Researcher: The target is the FMN-dependent NADH:quinone oxidoreductase of Mesorhizobium japonicum, with this sequence: MSILLVTSSPRGAASHSTRIATEFAEKLLAADPSNTLVVRDLVANPLPHIDADYATGIYTPVEARTPRQAEVVGVSDVVLDELFAADTVILATGFINFNISSTLKSWVDHIARSGRSFAYGENGPKGLVTGKKVYIVLASGGIYSEGAAVQFDHAIPYLRGVLGFLGMTDVDVIRIEGVGMGPDAVTAALAKATAKVDAVVASQQAAAAA

The starting design is a 76-residue minibinder: GRRQRRLLRAFVRQMLYDARGLSPKQKKRLRKELRKIVKEALKLDMEDPWFFYDNYKAGERAVEKIVGVPVSPWSL

The two are predicted to dock like this:
């Protein structure tokens, strides 16, 4: 099983979302020696903001691209190759201004490509990124998974929407929420997230043994 | 010119590839629309950095008309 881990928190390894997602990937590697891991660390190796060379380049035939267009579109080609090679994708993000981090958004921008990750079908657009299992590891200071606060979570509905458009419909969420509510809340959130990670890893080991 | 026509043929090939999931009847309609787009594109400045973007978006609008629903999350 090929695993792609995408991390985006500006806190890096000190981030709850990055830490839990990294531990998840490492536990999957430890559980089955045939598993492989690719890490896309968006903090250490940021993707550029979409600019005119990218916007024009992705719609310019390859033989007509300028060298700069070819360069910036090539960045998208690399992240798309990583995505298509993966069986399991782990996306780690903090909750920033009611949504995903801008660094994870840059990755989303680079994987949405006409003719590569979606195409035009007889009944509308069709996602081409199929056969993937996606885990979203989301850390938030407050609790947004229940109650009236659910309406303020634009991160999970956005990711489900855009990933689904690309063909990634098998999506599970691992929340690390309430971490701004004191040290007992942090401990409880991490324990809950770790328990969910461990249950998934055990399920993957059981499936591999069958 | 000759280079412009060659690159517009490449655009048409790319658009038809990206629309490979259309039915044969829908593809026939798309080819008809792409010929119109190319005719207008031959009047435009290919050195405009938005030339291929605009032609591709015109192709996308043609696909949307053919299939009856929006097809792209991208607009500038």
């Amino acid at each position: 099983m090929s695993i792609l881990l995408v991390t985006s928190s500006p806190r890096g390894a000190a981030s709850h979302s990055t830490r839990i997602a990294t531990e998840f990937a490492e536990k999957l590697l430890a559980a089955d020696p045939s598993n492989t891991l690719v890490v896309r660390d968006l903090v250490a190796n940021p993707l550029p903001h979409i600019d005119a060379d990218y916007a024009t380049g992705i719609y310019t035939p390859v033989e007509a691209r300028t060298p700069r267009q070819a360069e910036v579109v090539g960045v998208s080609d690399v992240v798309l190759d990583e995505l298509f090679a993966a069986d399991t994708v782990i996306l780690a993000t903090g909750f920033i201004n009611f949504n995903i981090s801008s660094t994870l958004k840059s990755w989303v921008d680079h994987i949405a490509r006409s003719g590569r990750s979606f195409a035009y079908g007889e009944n509308g657009p069709k996602g081409l990124v199929t056969g993937k299992k996606v885990y979203i590891v989301l850390a938030s200071g407050g609790i947004y998974s229940e109650g009236a606060a659910v309406q303020f979570d634009h991160a999970i509905p956005y990711l489900r929407g855009v990933l689904g458009f690309l063909g990634m419909t098998d999506v599970d969420v691992i929340r690390i929420e309430g971490v701004g509510m004191g040290p007992d809340a942090v401990t409880a959130a991490l324990a809950k997230a770790t328990a969910k990670v461990d249950a998934v890893v055990a399920s993957q080991q059981a499936a591999a043994a069958a | 010119g000759r280079r412009q026509r060659r690159l517009l043929r490449a655009f048409v090939r790319q658009m038809l590839y990206d629309a490979r999931g259309l039915s044969p009847k829908q593809k026939k309609r798309l080819r008809k629309e792409l010929r119109k787009i190319v005719k207008e594109a031959l009047k435009l400045d290919m050195e405009d950095p938005w030339f291929f973007y605009d032609n591709y978006k015109a192709g996308e609008r043609a696909v949307e008309k053919i299939v009856g629903v929006p097809v792209s999350p991208w607009s500038l």

Where does it sit?

Modeller: It covers a largely helical stretch of the target, from I50 to A64, and a region of strands and loops around Y120. Every structure and binding effect discussed here is computed, with nothing measured. In the starting model, binder helices 1 and 3 each touch both regions, with help from the loops. Mutations always refer to the binder, and each round is compared with the running best.

Researcher: The first round is P49Y/V71S, both in loops. What happens?

Modeller: The pair is predicted to bind worse than the start. Y49 makes broader contact than proline and hydrogen-bonds to target D53, but S71 loses valine's contact with target P125. Binder Y56 also switches its hydrogen bond from target Y120 to S114. Either mutation could be responsible, and neither is kept.

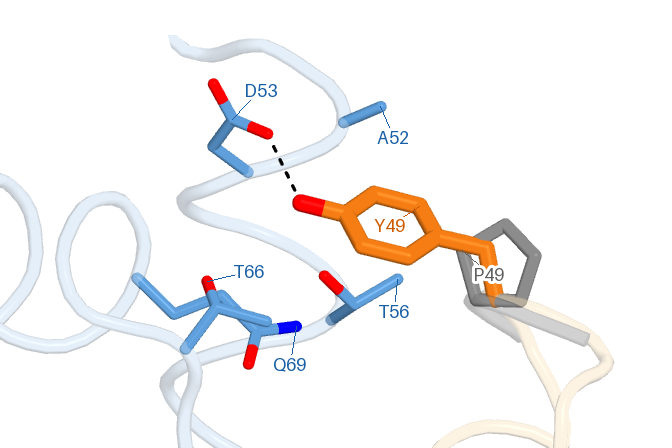
P49Y beside target A52, D53, T56 and Q69, with the old side chain in gray, the new one in orange and target residues in blue. These views use one predicted model apiece and draw its polar contacts as dashes; the text counts only contacts that most of the models share.

Researcher: What about Y56L, in helix 3?

Modeller: That design is predicted to bind far worse. The tyrosine lies against target Y59 and S114 and hydrogen-bonds to target Y120, whereas leucine keeps only the Y59 contact. It probably lacks the reach and the hydroxyl needed to link the two regions of the site.

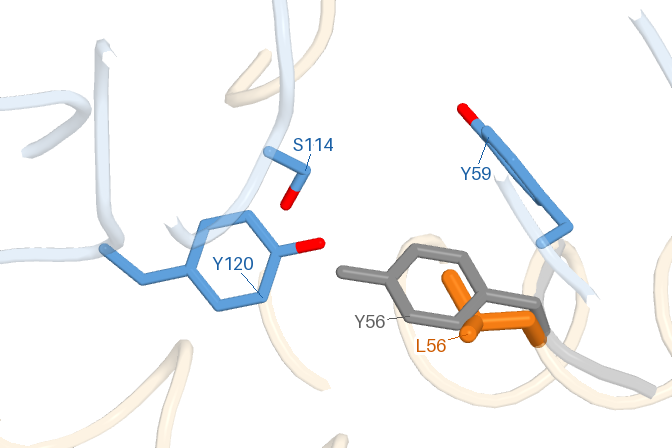
Y56L with target Y59, S114 and Y120.

Researcher: And V67T, further along that helix?

Modeller: It is predicted to bind worse. Valine rests against target E122, while threonine only grazes G121 and E122, and binder V71 loses target P125. The two side chains are similar in shape, so replacing a methyl with a hydroxyl may weaken a useful nonpolar contact.

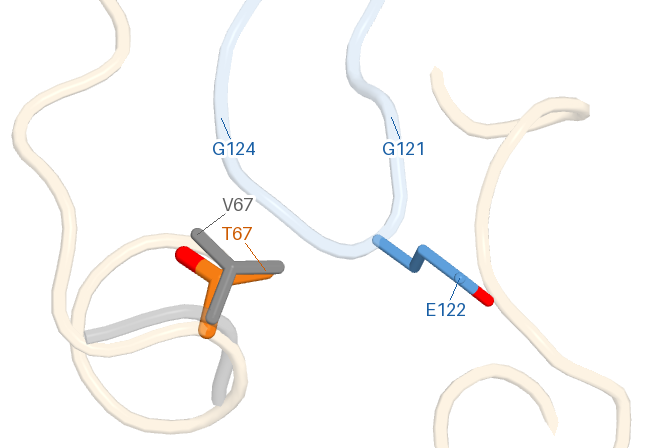
V67T near target G121, E122 and G124.

Researcher: How does E60L fare, also in helix 3?

Modeller: The leucine version is predicted to bind worse. It still touches target Y120 but cannot make glutamate's hydrogen bond to it, and the bond from binder K57 to target Y59 disappears too. New contacts around target S114 and G115 apparently do not compensate for those polar links.

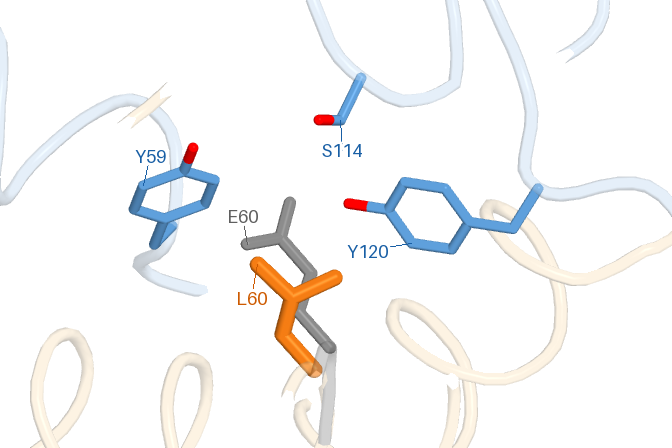
E60L with target Y59, S114 and Y120.

Researcher: What does L7K/W74F do, in helix 1 and the C-terminal loop?

Modeller: This combination is predicted to bind better and becomes the running best. K7 keeps leucine's contact with target A64 but not with E63. F74 sits against target I50, A55, I58 and Y59, as tryptophan does, but no longer reaches Y54. A smaller ring may fit that hydrophobic patch more comfortably, though the contacts show no obvious gain and neither mutation can be credited alone.

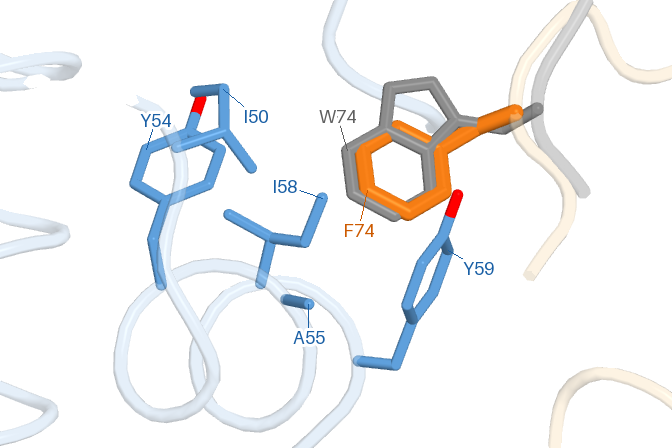
W74F among target I50, Y54, A55, I58 and Y59.

Researcher: With those carried forward, what about L22K, in the loop after helix 1?

Modeller: It is predicted to bind far worse. Leucine only brushes target Y120, G121 and E122, while lysine contacts Y120 and hydrogen-bonds to the G121 backbone. However, binder K7, A10 and A19 lose their respective contacts with target A64, E63 and Y120. The local gain may come at the price of unsettling helix 1.

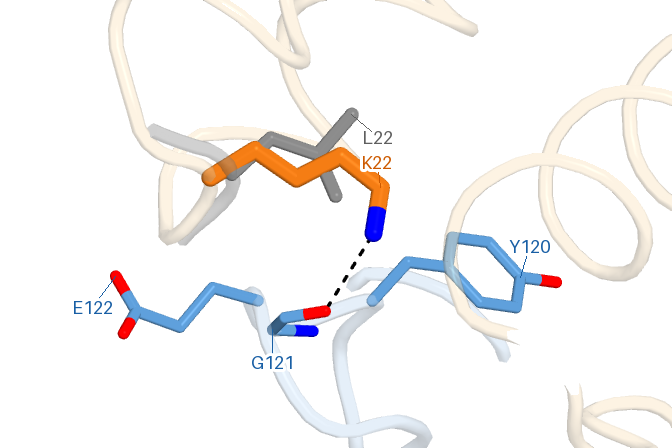
L22K beside target Y120, G121 and E122.

Researcher: And G21D, next door?

Modeller: The design is predicted to bind about as well as the running best, so glycine stays. G21 makes backbone-to-backbone hydrogen bonds with target Y120 and E122. Aspartate gives these up for a salt bridge to target K126, plausibly an even trade.

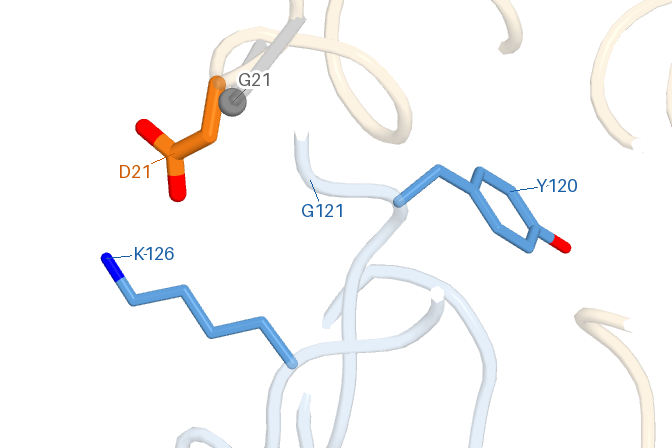
G21D with target Y120, G121 and K126.

Researcher: What comes of D18E, in helix 1?

Modeller: With glutamate there, the design is predicted to bind far worse. It retains aspartate's contacts with target G115 and Y120, including the backbone hydrogen bond to Y120, and adds a hydrogen bond to target S114. The contacts do not explain the drop, which shows that preserving charge is no guarantee of a harmless mutation.

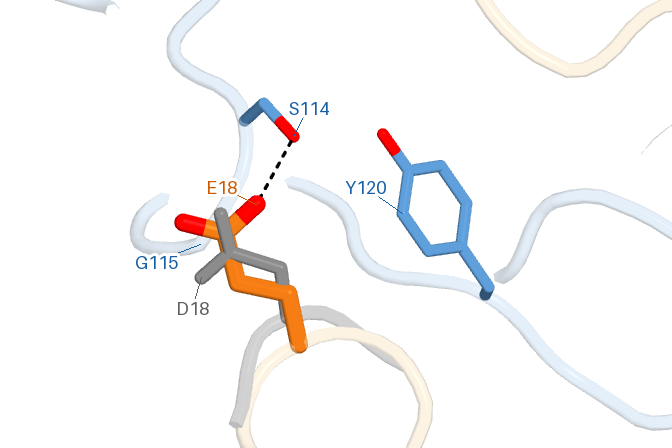
D18E beside target S114, G115 and Y120.

Researcher: How about Q26K/L76M, in helix 2 and at the C-terminus?

Modeller: That pair is predicted to bind worse. K26 keeps glutamine's interactions with target E122 and adds a salt bridge to it, while M76 settles more closely against target A55. Binder S23 also gains hydrogen bonds to E122, but binder G21 loses its backbone bonds to target Y120 and E122. That rearrangement may be costly, although the effects of the two mutations cannot be separated.

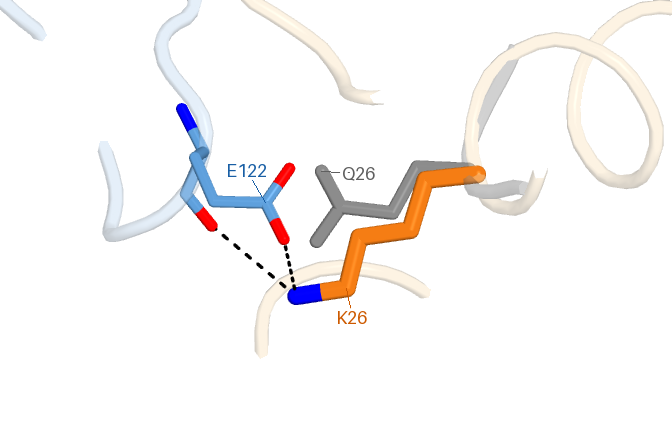
Q26K with target E122.

Researcher: What happens with S23R/E60Y, in the loop after helix 1 and in helix 3?

Modeller: The result is predicted to bind worse. R23 turns a faint contact with target E122 into a salt bridge. Y60 touches target Y120 without glutamate's hydrogen bond, and the bonds from binder K57 to target Y59 and from binder G21 to target Y120 are lost. The resemblance to E60L suggests that losing glutamate matters, though S23R may contribute.

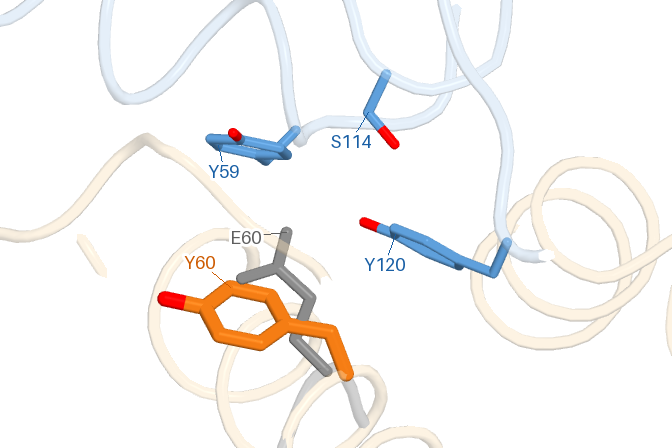
E60Y near target Y59, S114 and Y120.

Researcher: Back at position 18, what does D18Y do?

Modeller: It is predicted to bind worse. Tyrosine preserves aspartate's contacts and also reaches target S114, while binder G21 loses its backbone bond to target Y120. That loss cannot account for D18E, and neither can bulk alone, since the smaller glutamate suffers more. Aspartate is favored over both, for reasons the contacts leave unclear.

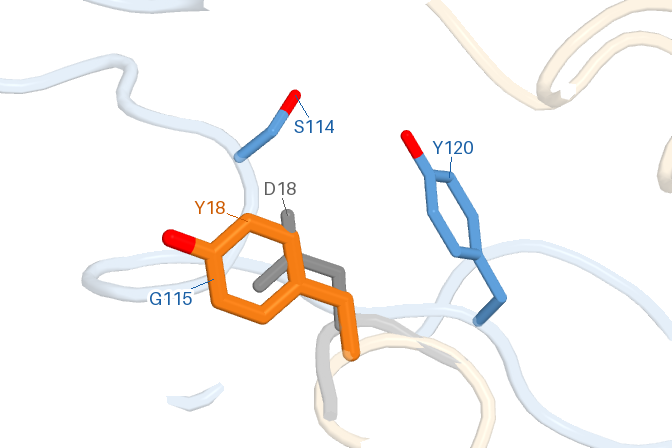
D18Y with target S114, G115 and Y120.

Researcher: And V71F, in the C-terminal loop?

Modeller: This variant is predicted to bind worse. Phenylalanine keeps valine's contacts with target Y120 and P125 and adds G124. Elsewhere, binder R13 loses its salt bridge to target E63, and binder Y56 shifts its hydrogen bond from target Y120 to S114. The same shift appears in the round containing V71S, so valine may be the size that best supports the arrangement around Y120.

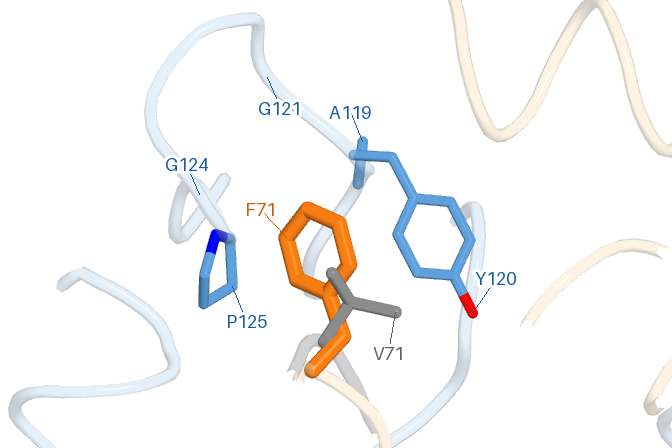
V71F beside target Y120, G124 and P125.

Researcher: What about K7Y, in helix 1?

Modeller: The design is predicted to bind better, and Y7 joins the running best. Lysine contacts only target A64, whereas tyrosine lies against both E63 and A64 and hydrogen-bonds to the E63 backbone. The gain likely comes from a ring that covers this helical surface while carrying a hydroxyl able to bond to the main chain.

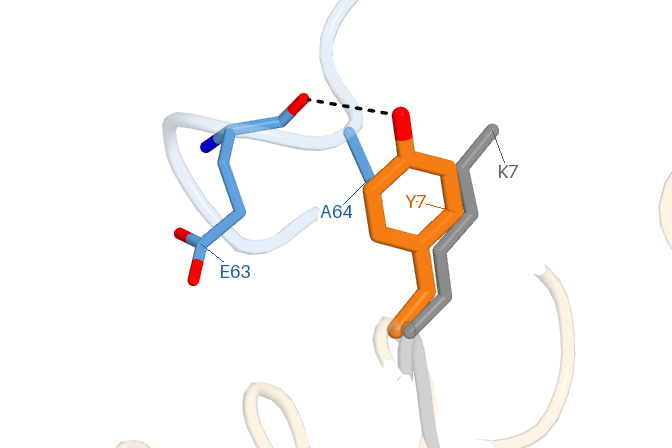
K7Y with target E63 and A64.

Researcher: How does R20E/F74V fare, with both positions in loops?

Modeller: It is predicted to bind worse. V74 loses phenylalanine's contacts with target I50, A55 and I58 and scarcely reaches Y59, so it probably underfills that patch. E20 has only a glancing contact with target Y120, and the salt bridge from binder R13 to target E63 is gone. The charge reversal at position 20 could share the blame.

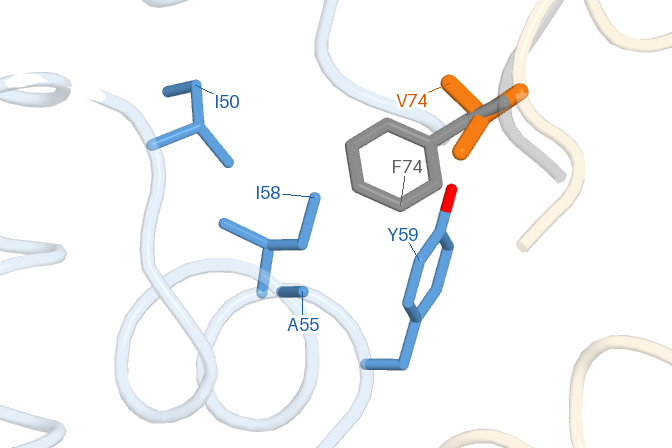
F74V among target I50, A55, I58 and Y59.

Researcher: And R20V by itself?

Modeller: That mutant is predicted to bind far worse. Arginine skims target G115, A119, Y120 and L128, while valine skims only Y120, and no other contacts change. Such light contacts do not explain so large an effect, but they warn against assuming that a peripheral residue is free to change.

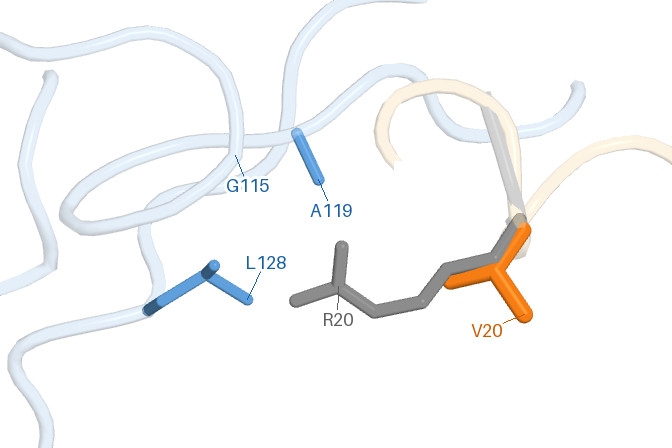
R20V near target G115, A119 and L128.

Researcher: What does G21L do, in the same loop?

Modeller: It is predicted to bind better and is carried forward. Leucine gives up glycine's backbone bond to target Y120, keeps the one to E122, and nestles against target A119 and K126. Binder L22 also gains contact with target G121. Aspartate at position 21 loses the E122 bond and only breaks even, so leucine's advantage may lie in retaining it while adding nonpolar contact with the alanine and the lysine's hydrocarbon stem.

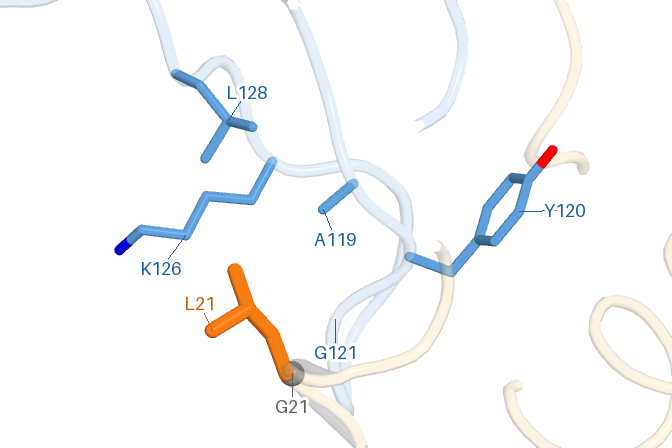
G21L with target A119, Y120, G121 and K126.

Researcher: Which design is best overall?

Modeller: The one carrying L7Y/G21L/W74F relative to the start. It is predicted to bind far better than the starting design, and its interface is modelled with confidence. Its sequence is: GRRQRRYLRAFVRQMLYDARLLSPKQKKRLRKELRKIVKEALKLDMEDPWFFYDNYKAGERAVEKIVGVPVSPFSL

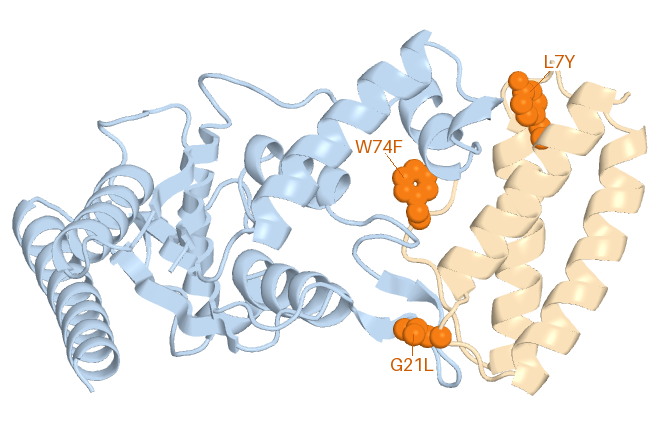
The whole final complex, with the target in pale blue, the binder in pale orange and the side chains that differ from the start as orange spheres.

Researcher: So what does this target want from a binder?

Modeller: The predictions favor a binder that surrounds target Y120 and links it to target Y59. That calls for tyrosine at binder position 56 and glutamate at 60, both hydrogen-bonded to Y120, with binder K57 bonded to Y59. Around this center, they favor tyrosine at 7 against target E63 and A64, leucine at 21 against target A119 and K126, and compact, nonpolar valines at 67 and 71. Phenylalanine at 74 appears to suit the hydrophobic patch at target I50, A55 and I58, although that evidence comes only from paired mutations.

They also favor keeping binder D18, R20 and L22, even where the contacts look modest. The changes to avoid are those that strip the hydrogen-bonding groups from positions 56 and 60, or that gain a local contact while disturbing others. None of the designs with an added salt bridge to target E122 or K126 is predicted to bind better, so each new interaction needs weighing against what the rest of the interface gives up.